Q: What surface of the target, the flagellar protein FliT from a Gammaproteobacteria bacterium, does this minibinder cover?

FliT sequence: MAVISPQFHAQNILGLSHEMYAQAEQGNWAIFSELEAKRQKIITLLFAYPHIEVVLEELASTLSQVMAIDNKSMMLGEKEKQRLVGEMAGLKLHRQVAQVYQFVSMN

Starting binder: MSEEERRELEELKRRAEALIERIRASGSSSGEMRDLVEFLEETVDWAEAVLEGRSGEPSLLLIRARRILRRRA

Computed backbone of the complex, before any changes:
């Protein structure tokens, strides 16, 4: 425990967030998802610390940076999702409309 | 998901909720502390979604996107 501190976990979370962004930039969404799952496990460990409130301001600074980089990754993800939806709409225009309402979620 | 995994997520949710309450009761209002509260709220939302078995595991990025858009509205 003296070797692994809440601050160390927070820095690992930030590092993984940077790696996730790099993979999103390269279009490697499978690897992105694997990194996110790994990061989520560390987030769980971080908030399992019994006296985490002692270091909240330091954690807040680091986790604010995590949120900023994740916003960039999210924007790339939304852009890719919109690109794929546009491609599917184009394909459906060429292939007939019969399956459009059954296949595409209107959510 | 296993019973152990369910207990772990429930504990994460409880700890995150308790921490949010303590931060708000303390009156801390810095931008970074508000970001921390938002991060904790997203963690709670993530844990709830997994516990409820919603289609696929939700991405924390998707949850954050929704919160950011709501804050700008």
């Amino acid at each position: 425990m003296a070797v692994i501190s809440p601050q160390f976990h927070a820095q690992n979370i930030l590092g993984l967030s940077h790696e996730m962004y790099a993979q999103a930039e390269q279009g490697n969404w499978a690897i992105f998802s694997e990194l996110e799952a790994k990061r989520q496990k560390i987030i769980t460990l971080l908030f399992a610390y019994p006296h985490i409130e002692v270091v909240l301001e330091e954690l807040a600074s680091t986790l604010s940076q995590v949120m900023a980089i994740d916003n960039k990754s999210m924007m790339l993800g939304e852009k890719e999702k919109q690109r794929l939806v546009g491609e599917m709409a184009g394909l459906k225009l060429h292939r007939q409309v019969a399956q459009v309402y059954q296949f595409v979620s209107m959510n | 998901m296993s019973e152990e995994e369910r207990r772990e997520l429930e504990e994460l949710k409880r700890r995150a909720e308790a921490l949010i309450e303590r931060i708000r009761a303390s009156g801390s209002s810095s931008g970074e502390m508000r970001d921390l509260v938002e991060f904790l709220e997203e963690t709670v939302d993530w844990a709830e979604a997994v516990l409820e078995g919603r289609s696929g595991e939700p991405s924390l990025l998707l949850i954050r996107a929704r919160r950011i858009l709501r804050r700008r509205a």

A: A mostly helical face. FliT's I43, F47, L56, L63 and M67 form a hydrophobic stretch, with F32 and M74 toward one end and polar residues such as E36, E53 and S64 around it. The structures and binding effects here are computed, and none is measured. Each round mutates the parent, the best binder so far.

Q: What do L60Y and R64Y do?

A: Predicted affinity decreases sharply. In the parent, L60's backbone hydrogen-bonds to FliT's E36, and R64 lies against M67. The variant has no reliable pose, perhaps because two bulky rings crowd the third helix's footing.

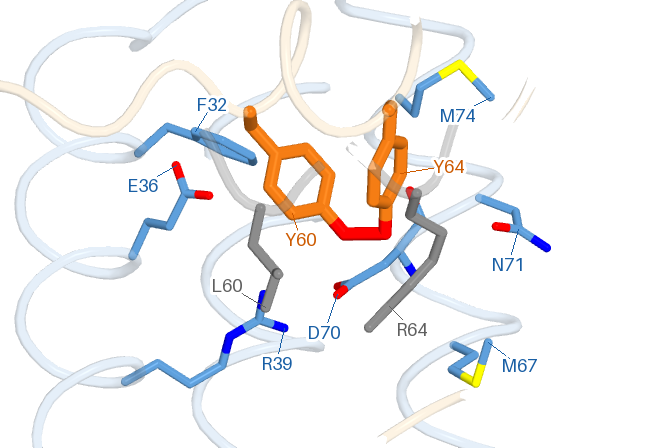
L60Y and R64Y overlaid on the parent's pose near FliT's E36 and M67, with old side chains gray, new ones orange and target residues blue. The close-ups each come from a single predicted structure, whose polar contacts are dashed; only those that persist from model to model count as bonds in the text.

Q: And D45E with L61I?

A: The modelled interface improves, making this the parent. Position 45 has no steady contact either way. I61 keeps leucine's packing against FliT's F32, D70 and M74 but loses a backbone hydrogen bond to E36, so the contacts leave the gain unexplained.

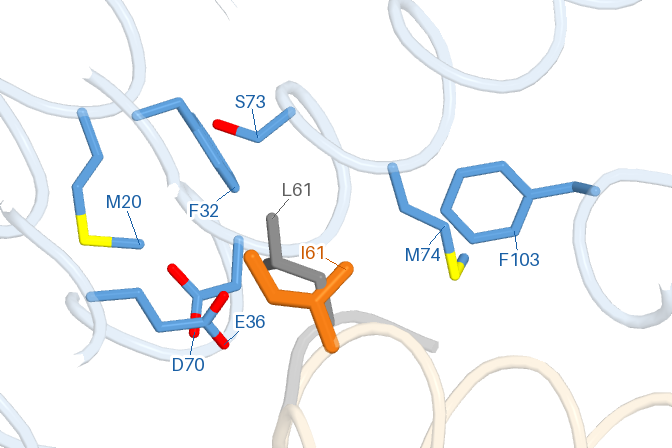
L61I beside FliT's F32, D70 and M74.

Q: How about L40R and R66E?

A: The pair is predicted to be strongly deleterious. No dependable pose emerges. L40 rests on FliT's F47 in the parent, while position 66 lacks steady contact, so a charge in the hydrophobic center is the likelier problem.

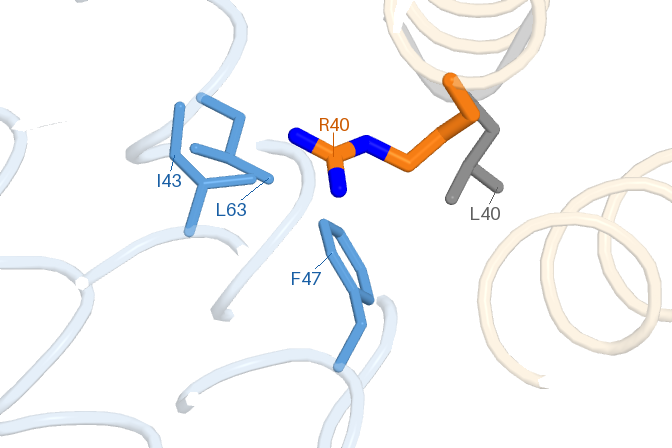
L40R overlaid on the parent's pose near FliT's I43, F47 and L63.

Q: What follows from L62W and R66D?

A: Predicted affinity decreases. Neither original residue holds FliT steadily. W62 now reaches the target's G77 and D66 stays clear, so an added contact does not guarantee a gain.

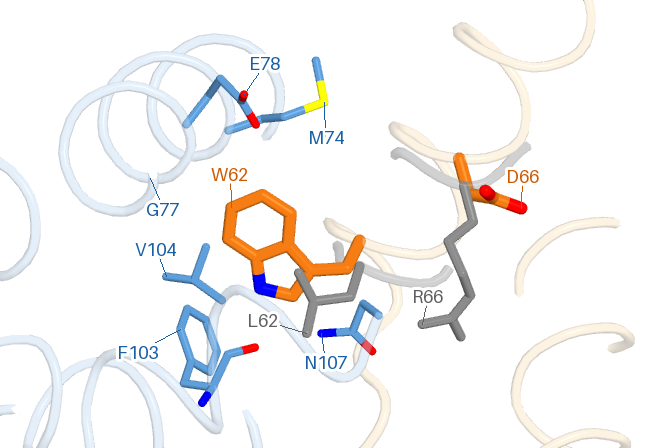
L62W and R66D near FliT's M74, G77 and E78.

Q: And R15Q with I61M?

A: The modelled interface deteriorates greatly. Q15 trades packing on FliT's A48 for a hydrogen bond to F47's backbone. M61 keeps isoleucine's partners and adds packing and a backbone bond to E36, while the binder's E8 leaves T44. These exchanges do not readily explain such a loss.

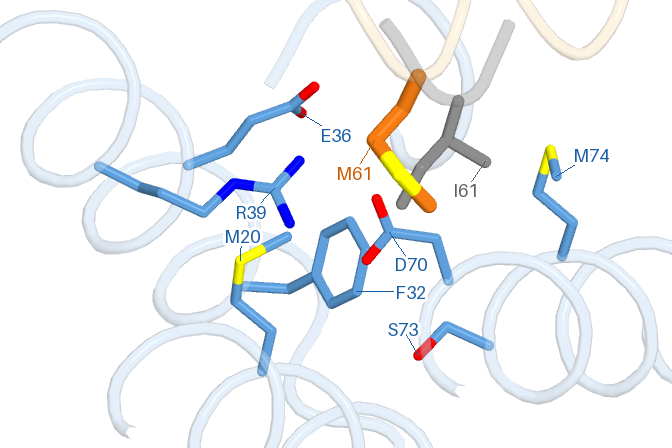
I61M among FliT's F32, E36, D70 and M74.

Q: What about E32N and S59H?

A: They are predicted to be deleterious. The shorter N32 keeps FliT's A60 and S61 but loses S64, and H59 only grazes E36 and Q40, without serine's hydrogen bond to E36. The binder shifts, separating its E8 from T44 and breaking its R64's bond to N71.

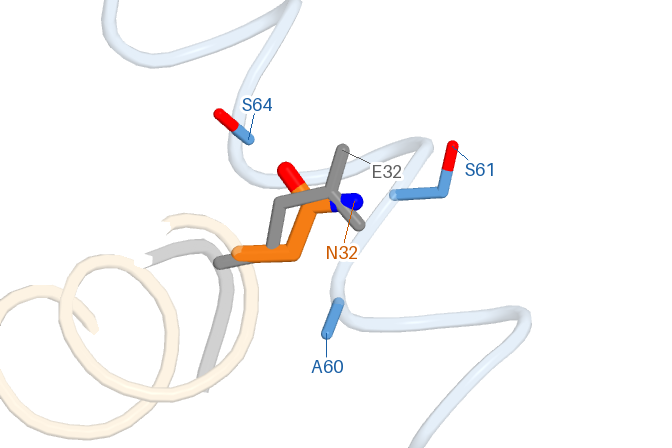
E32N beside FliT's A60, S61 and S64.

Q: How do F39Y and W46H fare?

A: Predicted affinity decreases steeply. The parent's F39 nestles among FliT's I43, F47, L63 and M67, and W46 covers Q40. The variant's placement is uncertain; burying a hydroxyl or shrinking the tryptophan could each be costly.

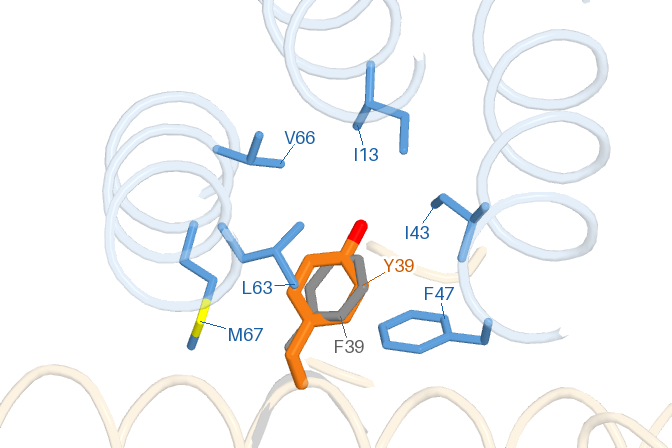
F39Y among FliT's I43, F47, L63 and M67.

Q: And L12I with S59N?

A: The modelled interface deteriorates markedly. I12 still meets FliT's T44 and F47, but N59 touches E36 without serine's hydrogen bond. The binder's L60 also loses its bond to E36, E8 leaves T44 and D35 leaves M67, although T43 gains F47. Weaker anchoring at E36 may contribute.

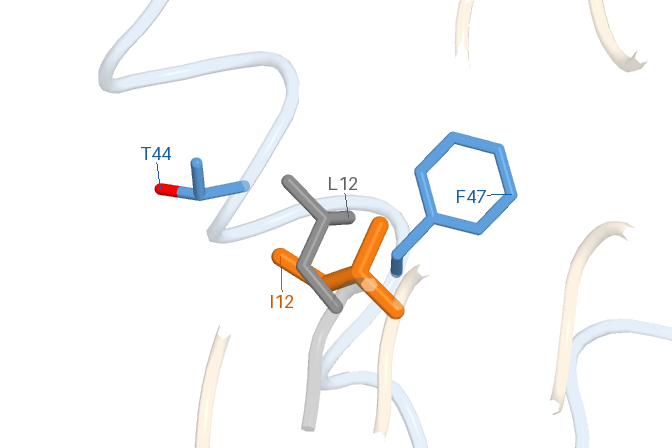
L12I against FliT's T44 and F47.

Q: What happens with L19F and F39I?

A: This combination is predicted to be highly deleterious. The parent's L19 fits against FliT's F47, I52 and L56, and F39 fills the central patch. No convincing pose remains, suggesting that shape matters here as well as hydrophobicity.

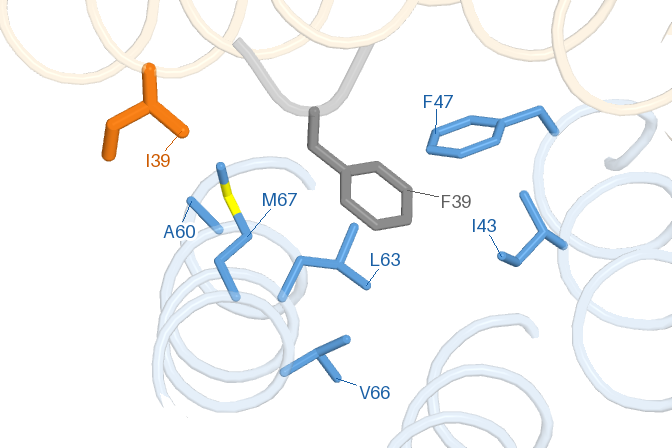
F39I overlaid on the parent's pose near FliT's I43, F47, L63 and M67.

Q: And R22H with L62N?

A: Predicted affinity increases, and both mutations are carried forward. H22 lies against FliT's E53 as arginine does, and position 62 remains without a steady partner. The contacts do not reveal which mutation helps.

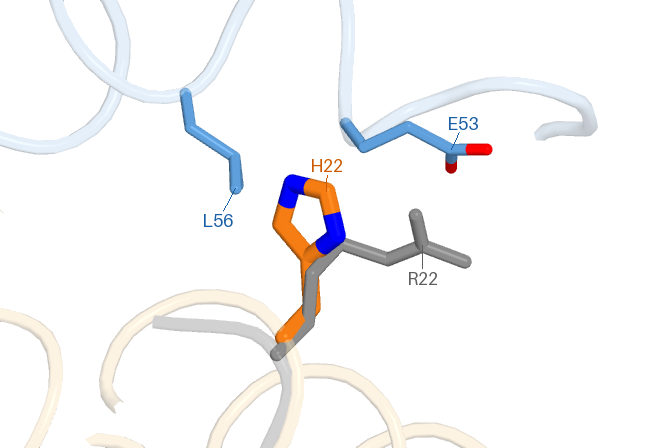
R22H near FliT's E53 and L56.

Q: What do E32R and R66E do?

A: They are predicted to be neutral, so the parent stays. R32 keeps FliT's A60 and S61 and loses S64, while E66 makes no steady contact. Tolerating R66E here points to L40R as the earlier liability.

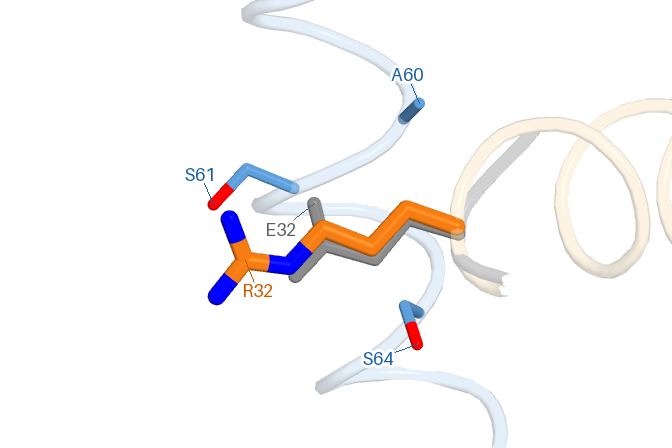
E32R beside FliT's A60, S61 and S64.

Q: How about E32Q and R64A?

A: The modelled interface deteriorates. Q32 loses FliT's S64, as the tolerated arginine does. Alanine gives up R64's packing on M67 and its hydrogen bonds to N71 and M67's backbone, probably the greater cost. The binder's L60 also leaves Q40.

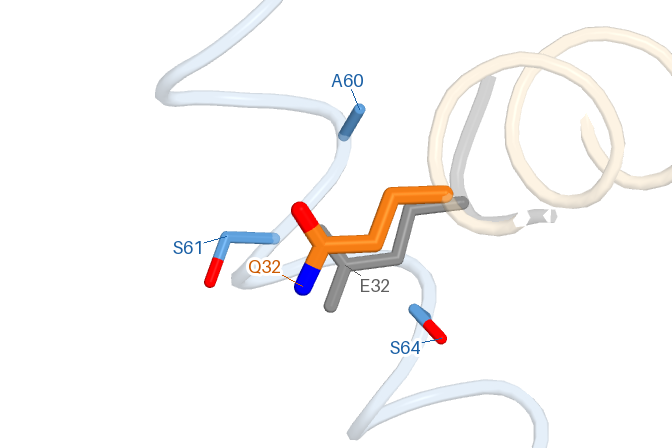
E32Q beside FliT's A60, S61 and S64.

Q: And F39W with E42I?

A: Predicted affinity decreases. W39 gains FliT's V66 and a hydrogen bond to L63's backbone but loses F47, and I42 drops glutamate's faint touch on M67. The binder's R15, T43 and L60 gain contacts while W46 leaves Q40, hinting that the larger ring rearranges the packing.

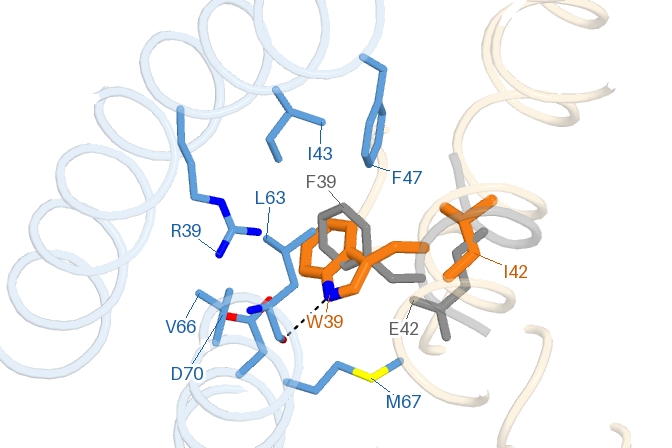
F39W and E42I near FliT's I43, F47, L63, V66 and M67.

Q: What about E8M and F39Y?

A: The pair is predicted to be severely deleterious. M8 only brushes FliT's T44, where glutamate packs, and Y39 keeps all of phenylalanine's partners. Both F39Y variants fare badly, suggesting that its hydroxyl suits this nonpolar site poorly.

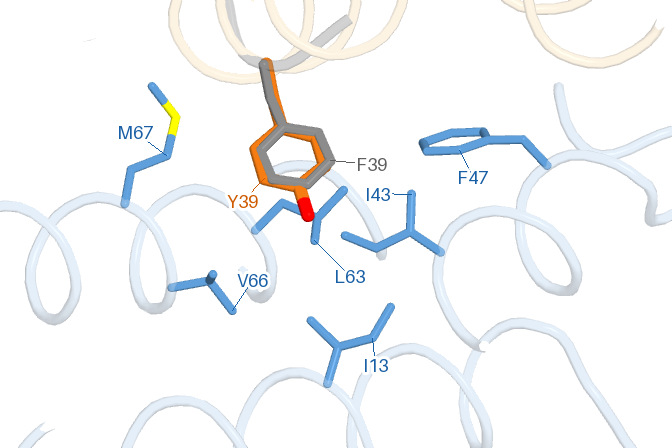
F39Y surrounded by FliT's I43, F47, L63 and M67.

Q: And L19R with S59D?

A: The modelled interface deteriorates drastically. The binder finds no trustworthy placement. Arginine would put a charge where L19 meets FliT's F47, I52 and L56, and aspartate might repel E36, which this parent's S59 only grazes.

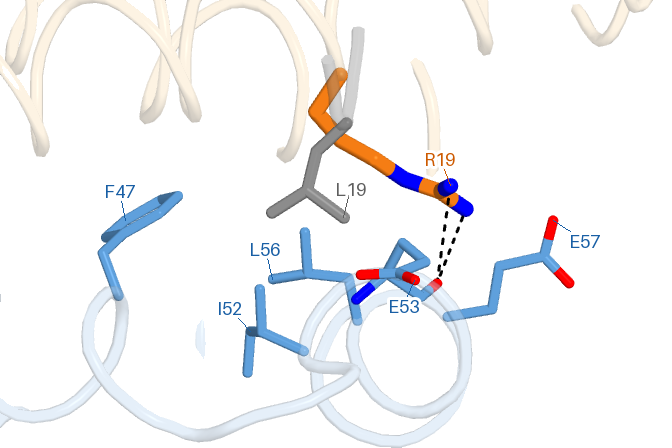
L19R near FliT's F47, I52 and L56.

Q: How do D35I and L36N fare?

A: Predicted affinity decreases greatly. In the parent, D35 hydrogen-bonds to FliT's S64 and touches M67, while L36 covers L56 and A60. The pose becomes uncertain, plausibly because swapping polar and nonpolar character mismatches both sites.

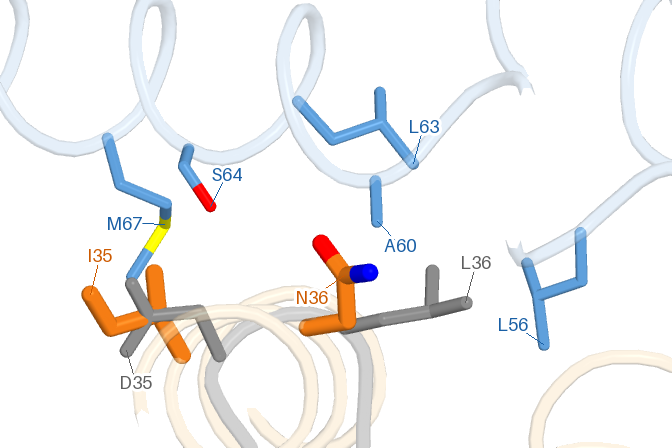
D35I and L36N near FliT's L56, A60, S64 and M67.

Q: And E8T with E57Q?

A: They are predicted to be beneficial and enter the parent. T8 has only a glancing contact with FliT's T44, where glutamate packs, and position 57 has no steady partner before or after. Removing two negative charges may help, but the contacts offer no explanation.

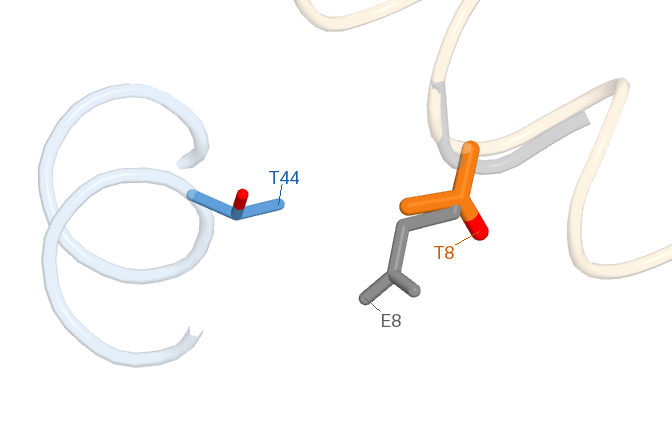
E8T beside FliT's T44.

Q: What about L19I and L40E?

A: The modelled interface deteriorates sharply. Both of these leucines touch FliT's F47 in the parent, and L19 also meets I52, E53 and L56. No reliable pose survives. A buried charge at 40 is again suspect, though isoleucine's branching may also fit poorly.

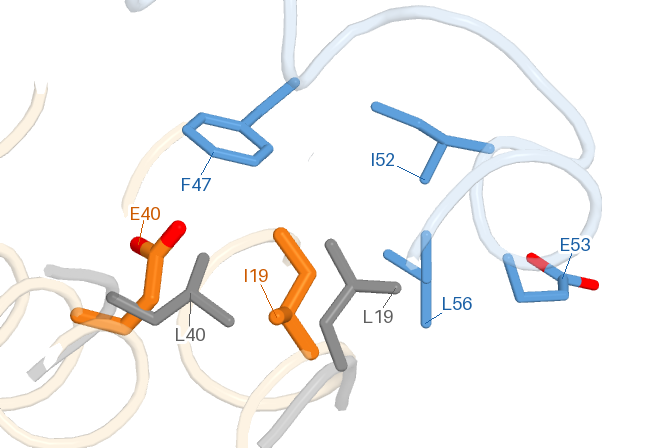
L19I and L40E overlaid on the parent's pose near FliT's F47, I52 and L56.

Q: Which design is best overall?

A: The one carrying E8T, R22H, D45E, E57Q, L61I and L62N. Its predicted affinity is far above the start's, and its interface is modelled with confidence.

Final binder: MSEEERRTLEELKRRAEALIEHIRASGSSSGEMRDLVEFLEETVEWAEAVLEGRSGQPSLINIRARRILRRRA

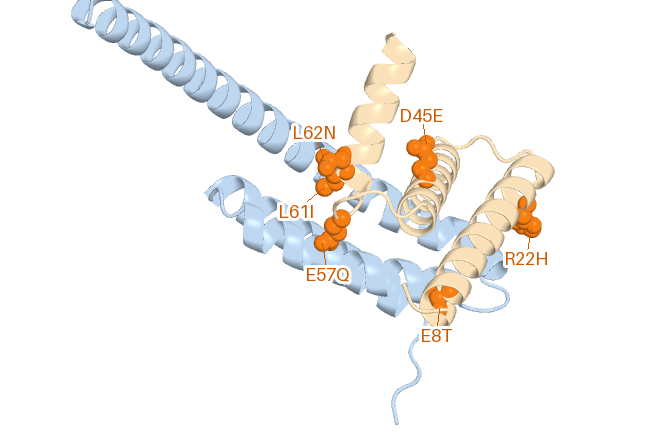
The final complex, with FliT pale blue, the binder pale orange and side chains differing from the start as orange spheres.

Q: What does FliT want from a binder?

A: The predictions favor a closely fitted hydrophobic center: phenylalanine at binder position 39 against FliT's I43, F47, L63 and M67, with leucines at 12, 19, 36 and 40 covering the surface around F47 and L56. Isoleucine at 61 suits the target's F32 and M74, and tryptophan at 46 covers Q40.

Around that center, they favor hydrogen bonds from the binder's D35 to S64, from S59 and L60's backbone to E36, and from R64 to N71 and M67's backbone. The gains come with changes at the rim or outside the interface. Since mutations come in pairs, individual credit stays uncertain, but the predictions argue against charges at 19 or 40, reshaping F39, and replacing S59 or R64.